A helix proline, touched by both CDR1 and CDR3 of the starting nanobody, was the landmark of this site on a DUF2087 domain-containing protein from Micrococcales. All structures and binding effects described here came from computation, not experiment.

Target sequence: MDFPTPPPDLARLFNKHGDLVSMPVKKDLRLQFLTWIASTLPKGRDLTETEINAGLRPIDGDVATLRRYLVEAGLVERPSPGTYRVPAVAD

Starting nanobody: EVQLVESGGGLVQPGGSLRLSCAASGRTSDVNVMGWYRQAPGKGRELVAGIIISNGGTGYADSVKGRFTISRDNAKNTLYLQMNSLRPEDTAVYYCAFARRLFQLLRGSSSAYWGQGTLVTVSS

Here is the predicted structure of the unmutated complex.
């Protein structure tokens, strides 16, 4: 399946309704999780806040928290207020 | 409270084509992902294709990649599966699924919305 699927270790982070139970505390698992989330987003172009939120909503309802973690991890750039970008280079 | 109805199944020769439709009724405002599952006789359900509403991103099982195309019609609230170059091993009951979360679709969760299925038979 070339639809973005989470690594098996991440499956237990979601309850039976598909909602994220908690953000991983351990650094390696958190980075793996955030990297997978970033892989599901449009890359190589500017996204409005509305656009990136819509891309995150299939993952979890608390999109602001996900977006903050992605920016803090360096997986999503914020070139200007209200504008986001997933780099195309490394992936 | 979403109801899904599949149609377009039938008998077709190997190499043929079919187009499946999934019409939704009810409130779909919280639906973020959609997909097609299939279940061959005596086998488990298999995710065949999926689509993310917000960006149109699609994914396919390796067994159908290049032959099947998932698409949707925003205006009609309808999901499609165009199946080309059909093979006998594609014979199955095909189900559409609508979900709030990606992981509901990926797991085949009972909490997703499911249609009743439409039978596709590929035989000489």
């Amino acid at each position: 399946m070339d639809f973005p699927t989470p690594p098996p270790d991440l499956a237990r982070l979601f309850n039976k309704h598909g909602d994220l139970v908690s953000m991983p505390v351990k650094k390696d698992l958190r980075l793996q999780f955030l990297t997978w989330i970033a892989s599901t987003l449009p890359k190589g172009r500017d996204l409005t806040e509305t656009e990136i939120n819509a891309g995150l909503r299939p993952i979890d309802g608390d999109v602001a928290t996900l977006r903050r973690y992605l920016v803090e991890a360096g997986l999503v750039e914020r070139p200007s207020p209200g504008t986001y970008r997933v780099p195309a280079v490394a992936d | 409270e979403v109801q899904l109805v599949e149609s377009g199944g039938g008998l077709v020769q190997p190499g043929g084509s079919l187009r499946l439709s999934c019409a939704a009724s009810g409130r779909t405002s919280d639906v973020n992902v959609m997909g097609w599952y299939r279940q061959a006789p005596g086998k488990g359900r298999e995710l065949v294709a999926g689509i993310i509403i917000s960006n149109g991103g699609t994914g396919y099982a390796d067994s159908v990649k290049g032959r099947f195309t998932i698409s949707r019609d925003n205006a009609k609230n309808t999901l499609y599966l165009q199946m080309n170059s059909l093979r006998p091993e594609d014979t199955a009951v095909y189900y559409c699924a609508f979900a709030r979360r990606l992981f509901q679709l990926l797991r085949g969760s009972s909490s997703a919305y499911w249609g009743q299925g439409t039978l596709v038979t590929v035989s000489s």

Residues were numbered sequentially along each chain, not by an antibody scheme. The proline was target Pro58. Each candidate was compared with the baseline, the best design up to that point.

## Candidate 1: Asn32

Asn32→Val in CDR1 was predicted to be harmful. The asparagine had rested against target Pro58, and with valine the nanobody could not be placed reliably. A hydrophobic side chain might seem suited to a proline ring, but asparagine's shape or polarity may have supported the loop.

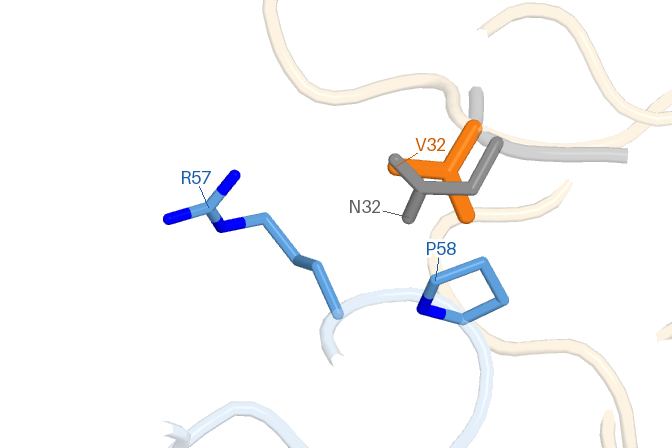
Asn32→Val near target Arg57 and Pro58, with the old side chain gray, the new one orange and target residues blue. These views use one predicted model apiece and draw its polar contacts as dashes; the text follows the consensus of the predictions, so the two can differ.

## Candidate 2: Asn32 and Arg101

With Asn32→Pro in CDR1 and Arg101→Gln in CDR3, computed binding went down. Besides the contact of Asn32 with target Pro58, the pair put at risk Arg101's salt bridge to target Asp19, its hydrogen bond to the target Arg57 backbone and its packing on Gly18 and Asp60. No dependable pose emerged, and neither mutation could be blamed alone.

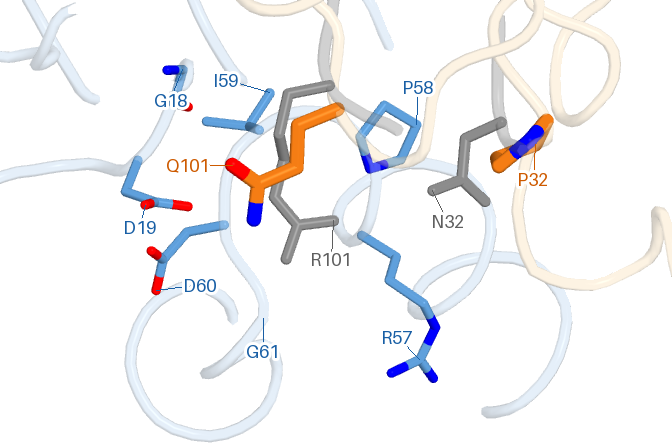
Asn32→Pro and Arg101→Gln with target Gly18, Asp19, Arg57, Pro58 and Asp60.

## Candidate 3: Val31

Val31→Ile in CDR1 was predicted to be harmless. Neither side chain touched the target consistently. Binder Arg100 lost its salt bridge to target Asp19 at no evident cost, and the baseline stayed.

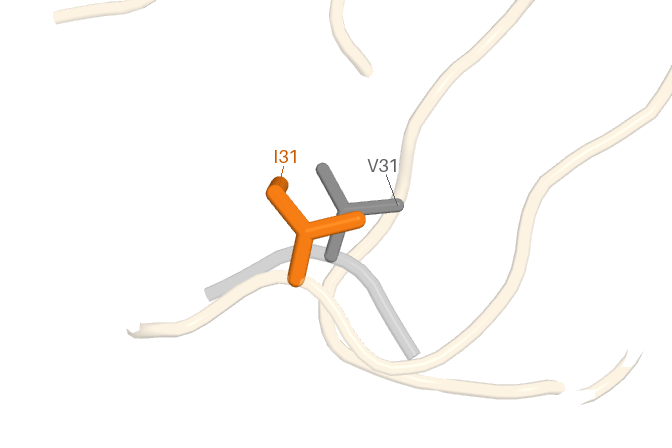
Val31→Ile, with no target residue close enough to draw.

## Candidate 4: Asn32

Asn32→Ile lowered computed binding. Where asparagine had met target Pro58, isoleucine left the arrangement of the complex uncertain. Like valine, it is nonpolar and branches close to the backbone, which this part of CDR1 may not accommodate.

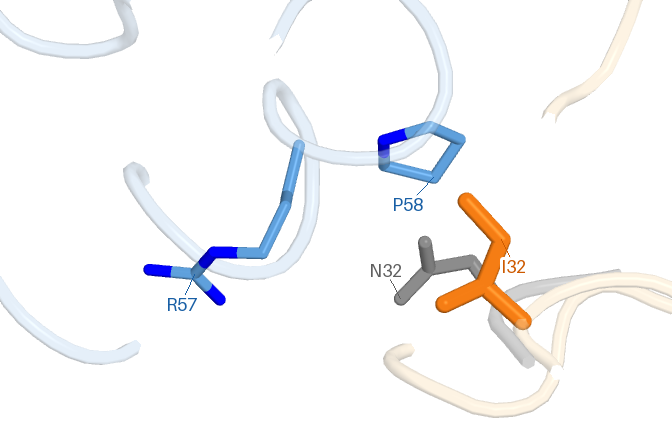
Asn32→Ile beside target Arg57 and Pro58.

## Candidate 5: Gly57 and Gly59

Gly57→Arg and Gly59→Phe, both in CDR2, raised computed binding. The glycines had only grazed the target's N-terminus. Binder Arg57 now hydrogen-bonded to the backbone of target Ser39, despite the like charge of target Lys43 nearby, and Phe59 packed against target Phe3, which binder Leu106 no longer touched. Filling unused space probably helped, though this candidate could not divide the credit. Both mutations entered the baseline.

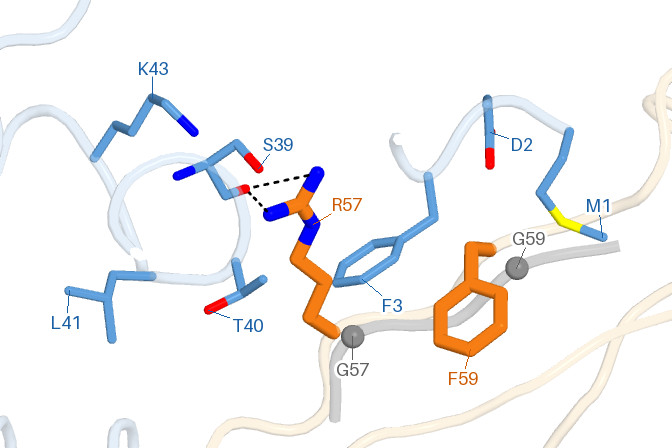
Gly57→Arg and Gly59→Phe with target Met1, Asp2, Phe3, Ser39 and Lys43.

## Candidate 6: Leu102

Leu102→Arg in CDR3 was predicted to be very harmful. Leucine had nestled among target Phe3, Trp36, Pro58 and Ile59, its backbone hydrogen-bonded to that of Pro58. Arginine gave no trustworthy pose, plausibly because these hydrophobic surroundings offered nothing to offset a buried charge.

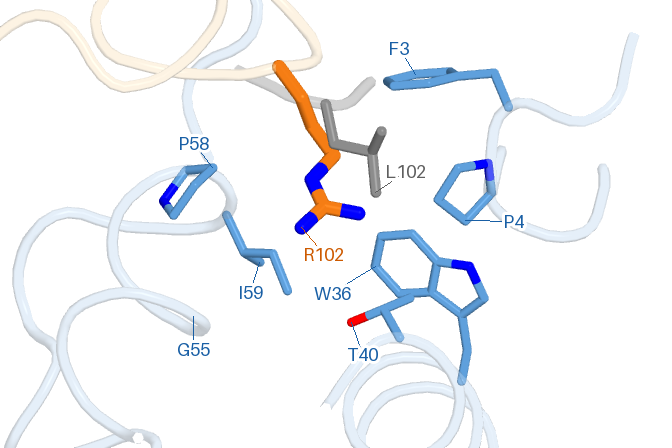
Leu102→Arg among target Phe3, Trp36, Pro58 and Ile59.

## Candidate 7: Phe59

Phe59→Trp in CDR2 left computed binding about level. The larger ring kept the contact with target Phe3 and also reached Asp2, Pro4 and Thr40. There was evidently room for it, but the extra surface brought no advantage, so phenylalanine stayed.

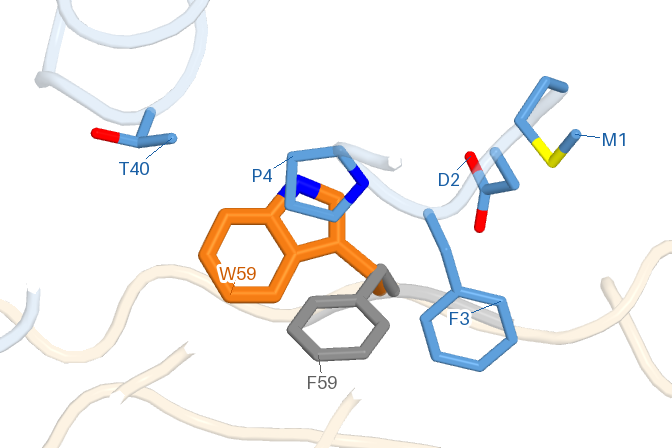
Phe59→Trp with target Asp2, Phe3, Pro4 and Thr40.

## Candidate 8: Ser54

Computed binding went down with Ser54→Lys in CDR2. Serine had lain against target Ala54 and hydrogen-bonded to its backbone. With lysine the model could not settle on a pose, suggesting that a long, charged side chain fitted poorly so close to the helix.

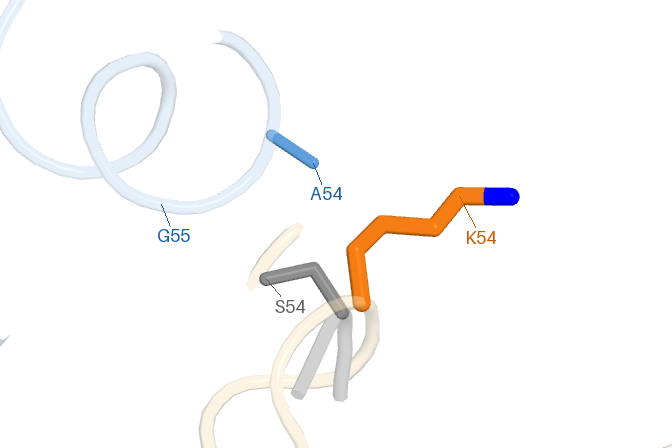
Ser54→Lys beside target Ala54 and Gly55.

## Candidate 9: Gln104

Gln104→His in CDR3 was predicted to be neutral. Glutamine had leaned on target His17, whereas histidine met Phe14 and Gly18. Elsewhere, binder Arg57 moved its hydrogen bond from target Ser39 to Thr40. The exchanges seemed to balance, and the mutation was not kept.

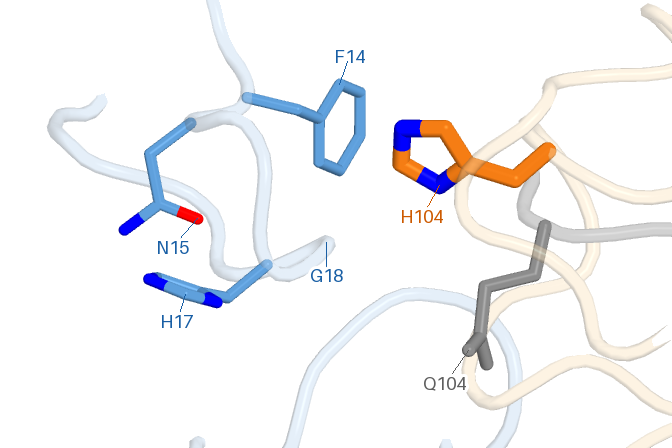
Gln104→His with target Phe14, His17 and Gly18.

## Candidate 10: Ser109

Ser109→Gln in CDR3 was predicted to be helpful. Serine's hydrogen bond to the target Lys16 backbone disappeared, and glutamine found no stable partner. Binder Arg57 and Leu102 gained contacts with target Thr40, and Gln104 with Gly18, while Leu102 left Trp36 and binder Val33 left Pro58. These shifts did not clearly explain the improvement. Gln109 joined the baseline.

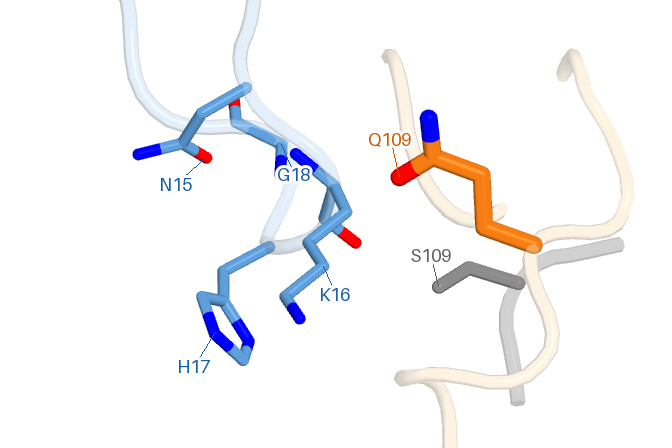
Ser109→Gln near target Asn15, Lys16, His17 and Gly18.

## Candidate 11: Arg101

Arg101→Phe in CDR3 made little difference to computed binding. The salt bridge to target Asp19 and the hydrogen bond to the target Arg57 backbone were gone, but the ring lay across target Gly18, Asp19, Ile59 and Asp60. Packing apparently could substitute for charge here. Arginine was retained.

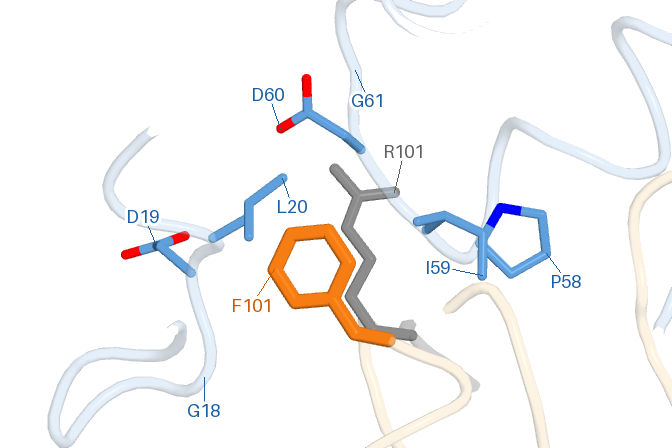
Arg101→Phe with target Gly18, Asp19, Ile59 and Asp60.

## Candidate 12: Leu102

Leu102→Gly sent computed binding sharply down. In this baseline, leucine had packed against target Thr40 and Pro58 and shared a backbone hydrogen bond with Pro58. Glycine could in principle make that bond, yet no convincing complex formed. Together with the arginine result, this pointed to a need for hydrophobic bulk.

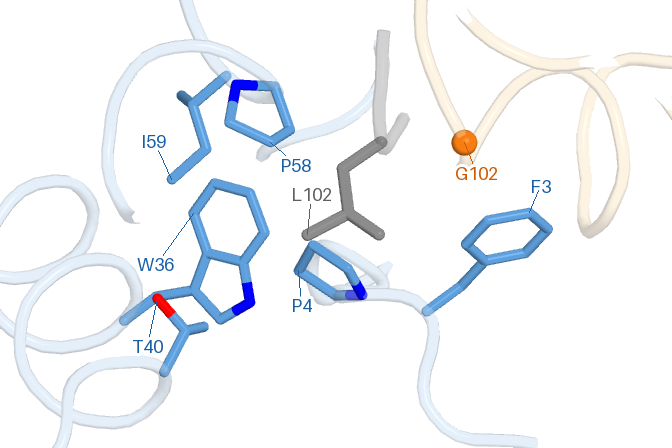
Leu102→Gly with target Phe3, Trp36, Thr40 and Pro58.

## Candidate 13: Ser54

Ser54→Val was predicted to be harmful. Valine still touched target Ala54 but had no hydroxyl to bond with its backbone. Since lysine had also fared poorly, the position seemed to prefer a small, polar side chain.

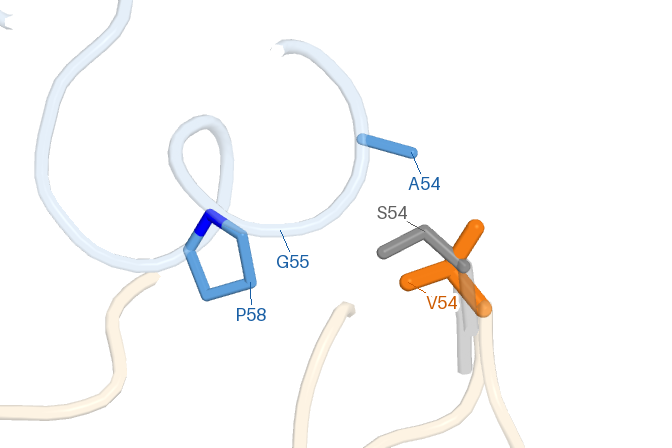
Ser54→Val beside target Ala54, Gly55 and Pro58.

## Candidate 14: Phe103

Computed binding went up with Phe103→Ile in CDR3. Isoleucine kept the contacts with target Pro6, Ala11 and Phe14, and traded Trp36 for Gly18. The smaller hydrophobe may have let the loop seat better: binder Arg107 now packed on target Ala11, and Gln109 hydrogen-bonded to the target Asn15 backbone. Binder Asn55 also reached target Pro42, although Tyr60 lost a backbone bond to target Asp2. Ile103 was carried forward.

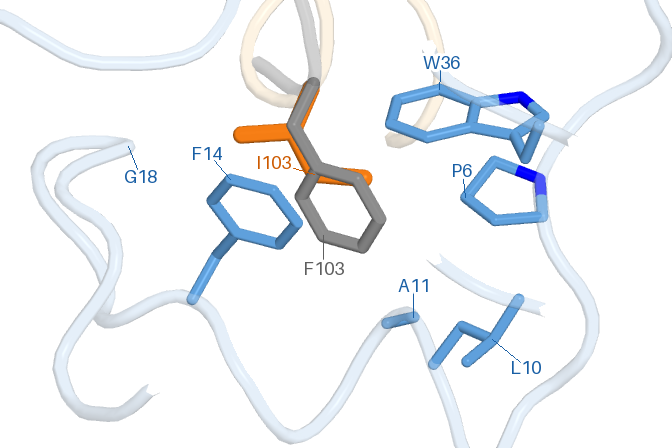
Phe103→Ile among target Pro6, Ala11, Phe14, Gly18 and Trp36.

## Candidate 15: Asn55

Asn55→Phe in CDR2 produced a large rise in computed binding. Asparagine had touched only target Pro42, while the ring spread over target Pro42, Leu47, Glu51 and Gly55. It probably covered nonpolar surface that had been left open, with the target's glycine allowing a close approach. Binder Tyr60 also regained its backbone pairing with target Asp2, and Leu106 returned to target Phe3. Phe55 became part of the baseline.

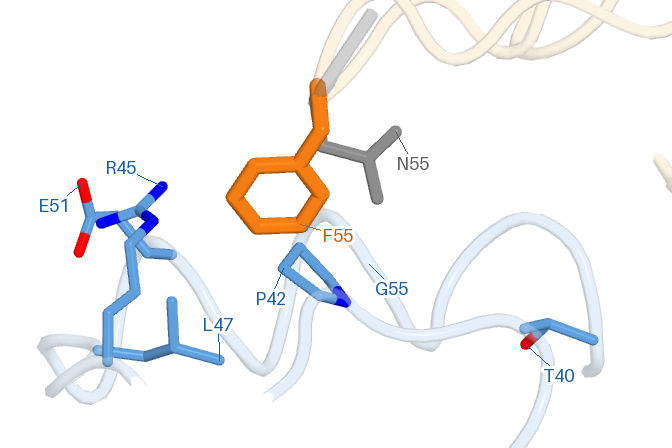
Asn55→Phe with target Pro42, Leu47, Glu51 and Gly55.

## Candidate 16: Phe59

The reversion Phe59→Gly was predicted to be harmful. Phenylalanine had covered target Met1, Asp2 and Phe3, which glycine merely brushed, and binder Arg57 slid from target Phe3 to Pro4. This isolated one half of the earlier double mutation and indicated that the ring contributed in its own right, at least in this baseline.

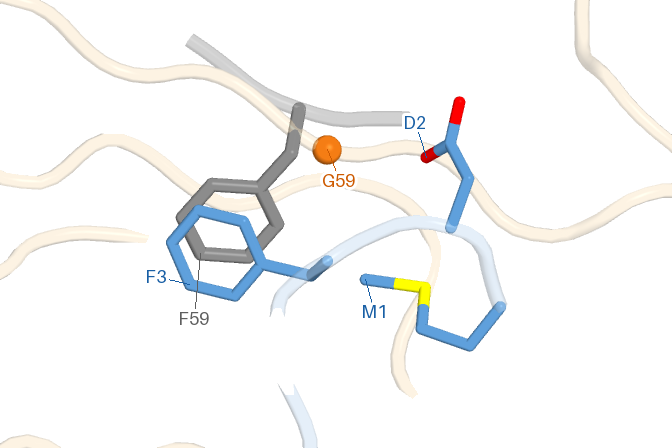
Phe59→Gly beside target Met1, Asp2 and Phe3.

## Candidate 17: Ser111

With Ser111→Leu in CDR3, computed binding fell steeply. Serine had hydrogen-bonded to the target Lys16 backbone, and leucine made no lasting contact. Binder Gln109 also lost its bond to target Asn15, Ile103 left target Ala11, and Phe59 left target Asp2. The small polar residue may have held this end of CDR3 in position for the rest of the interface.

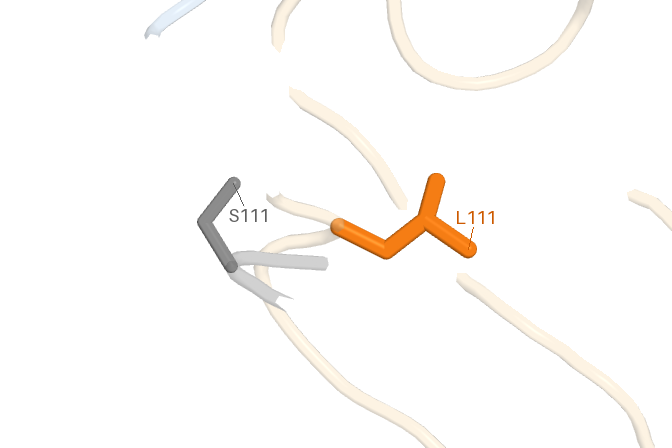
Ser111→Leu, with the old binder laid onto the new pose and no target residue close enough to draw.

## The resulting design

The best design was candidate 15, carrying Asn55→Phe, Gly57→Arg, Gly59→Phe, Phe103→Ile and Ser109→Gln. Its predicted binding was far better than that of the starting nanobody, and its interface was modelled with confidence.

Final nanobody: EVQLVESGGGLVQPGGSLRLSCAASGRTSDVNVMGWYRQAPGKGRELVAGIIISFGRTFYADSVKGRFTISRDNAKNTLYLQMNSLRPEDTAVYYCAFARRLIQLLRGQSSAYWGQGTLVTVSS

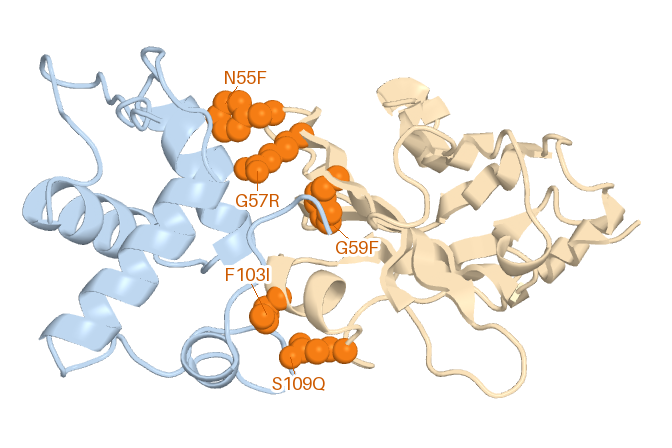
The final complex, with the target pale blue, the binder pale orange and side chains that differ from the start as orange spheres.

## What the target wanted

The predictions favored a hydrophobic core shared between CDR3 and CDR2. Binder Leu102 sat among target Phe3, Trp36 and Pro58, and Ile103 suited the patch around target Ala11 and Phe14 better than phenylalanine. An aromatic ring at binder position 55 covered the surface around target Pro42 and Leu47. Another at position 59 covered the target's N-terminus, where tryptophan did no better than phenylalanine.

Around that core, they favored polar side chains, mostly within reach of the target's backbone: binder Ser111 at Lys16, Ser54 beside Ala54, and Gln109 at Asn15 and Gly18, although the glutamine's benefit appeared before those bonds did. Binder Arg57 bonded to target Ser39 and Thr40 but was never tested alone. Binder positions 31, 101 and 104 tolerated the single substitutions tried, even one that removed a salt bridge to target Asp19.

The changes to avoid, by these predictions, were a charge or a missing side chain at binder position 102, glycine at 59, branched hydrophobes in place of Asn32, Ser54 or Ser111, and lysine at 54.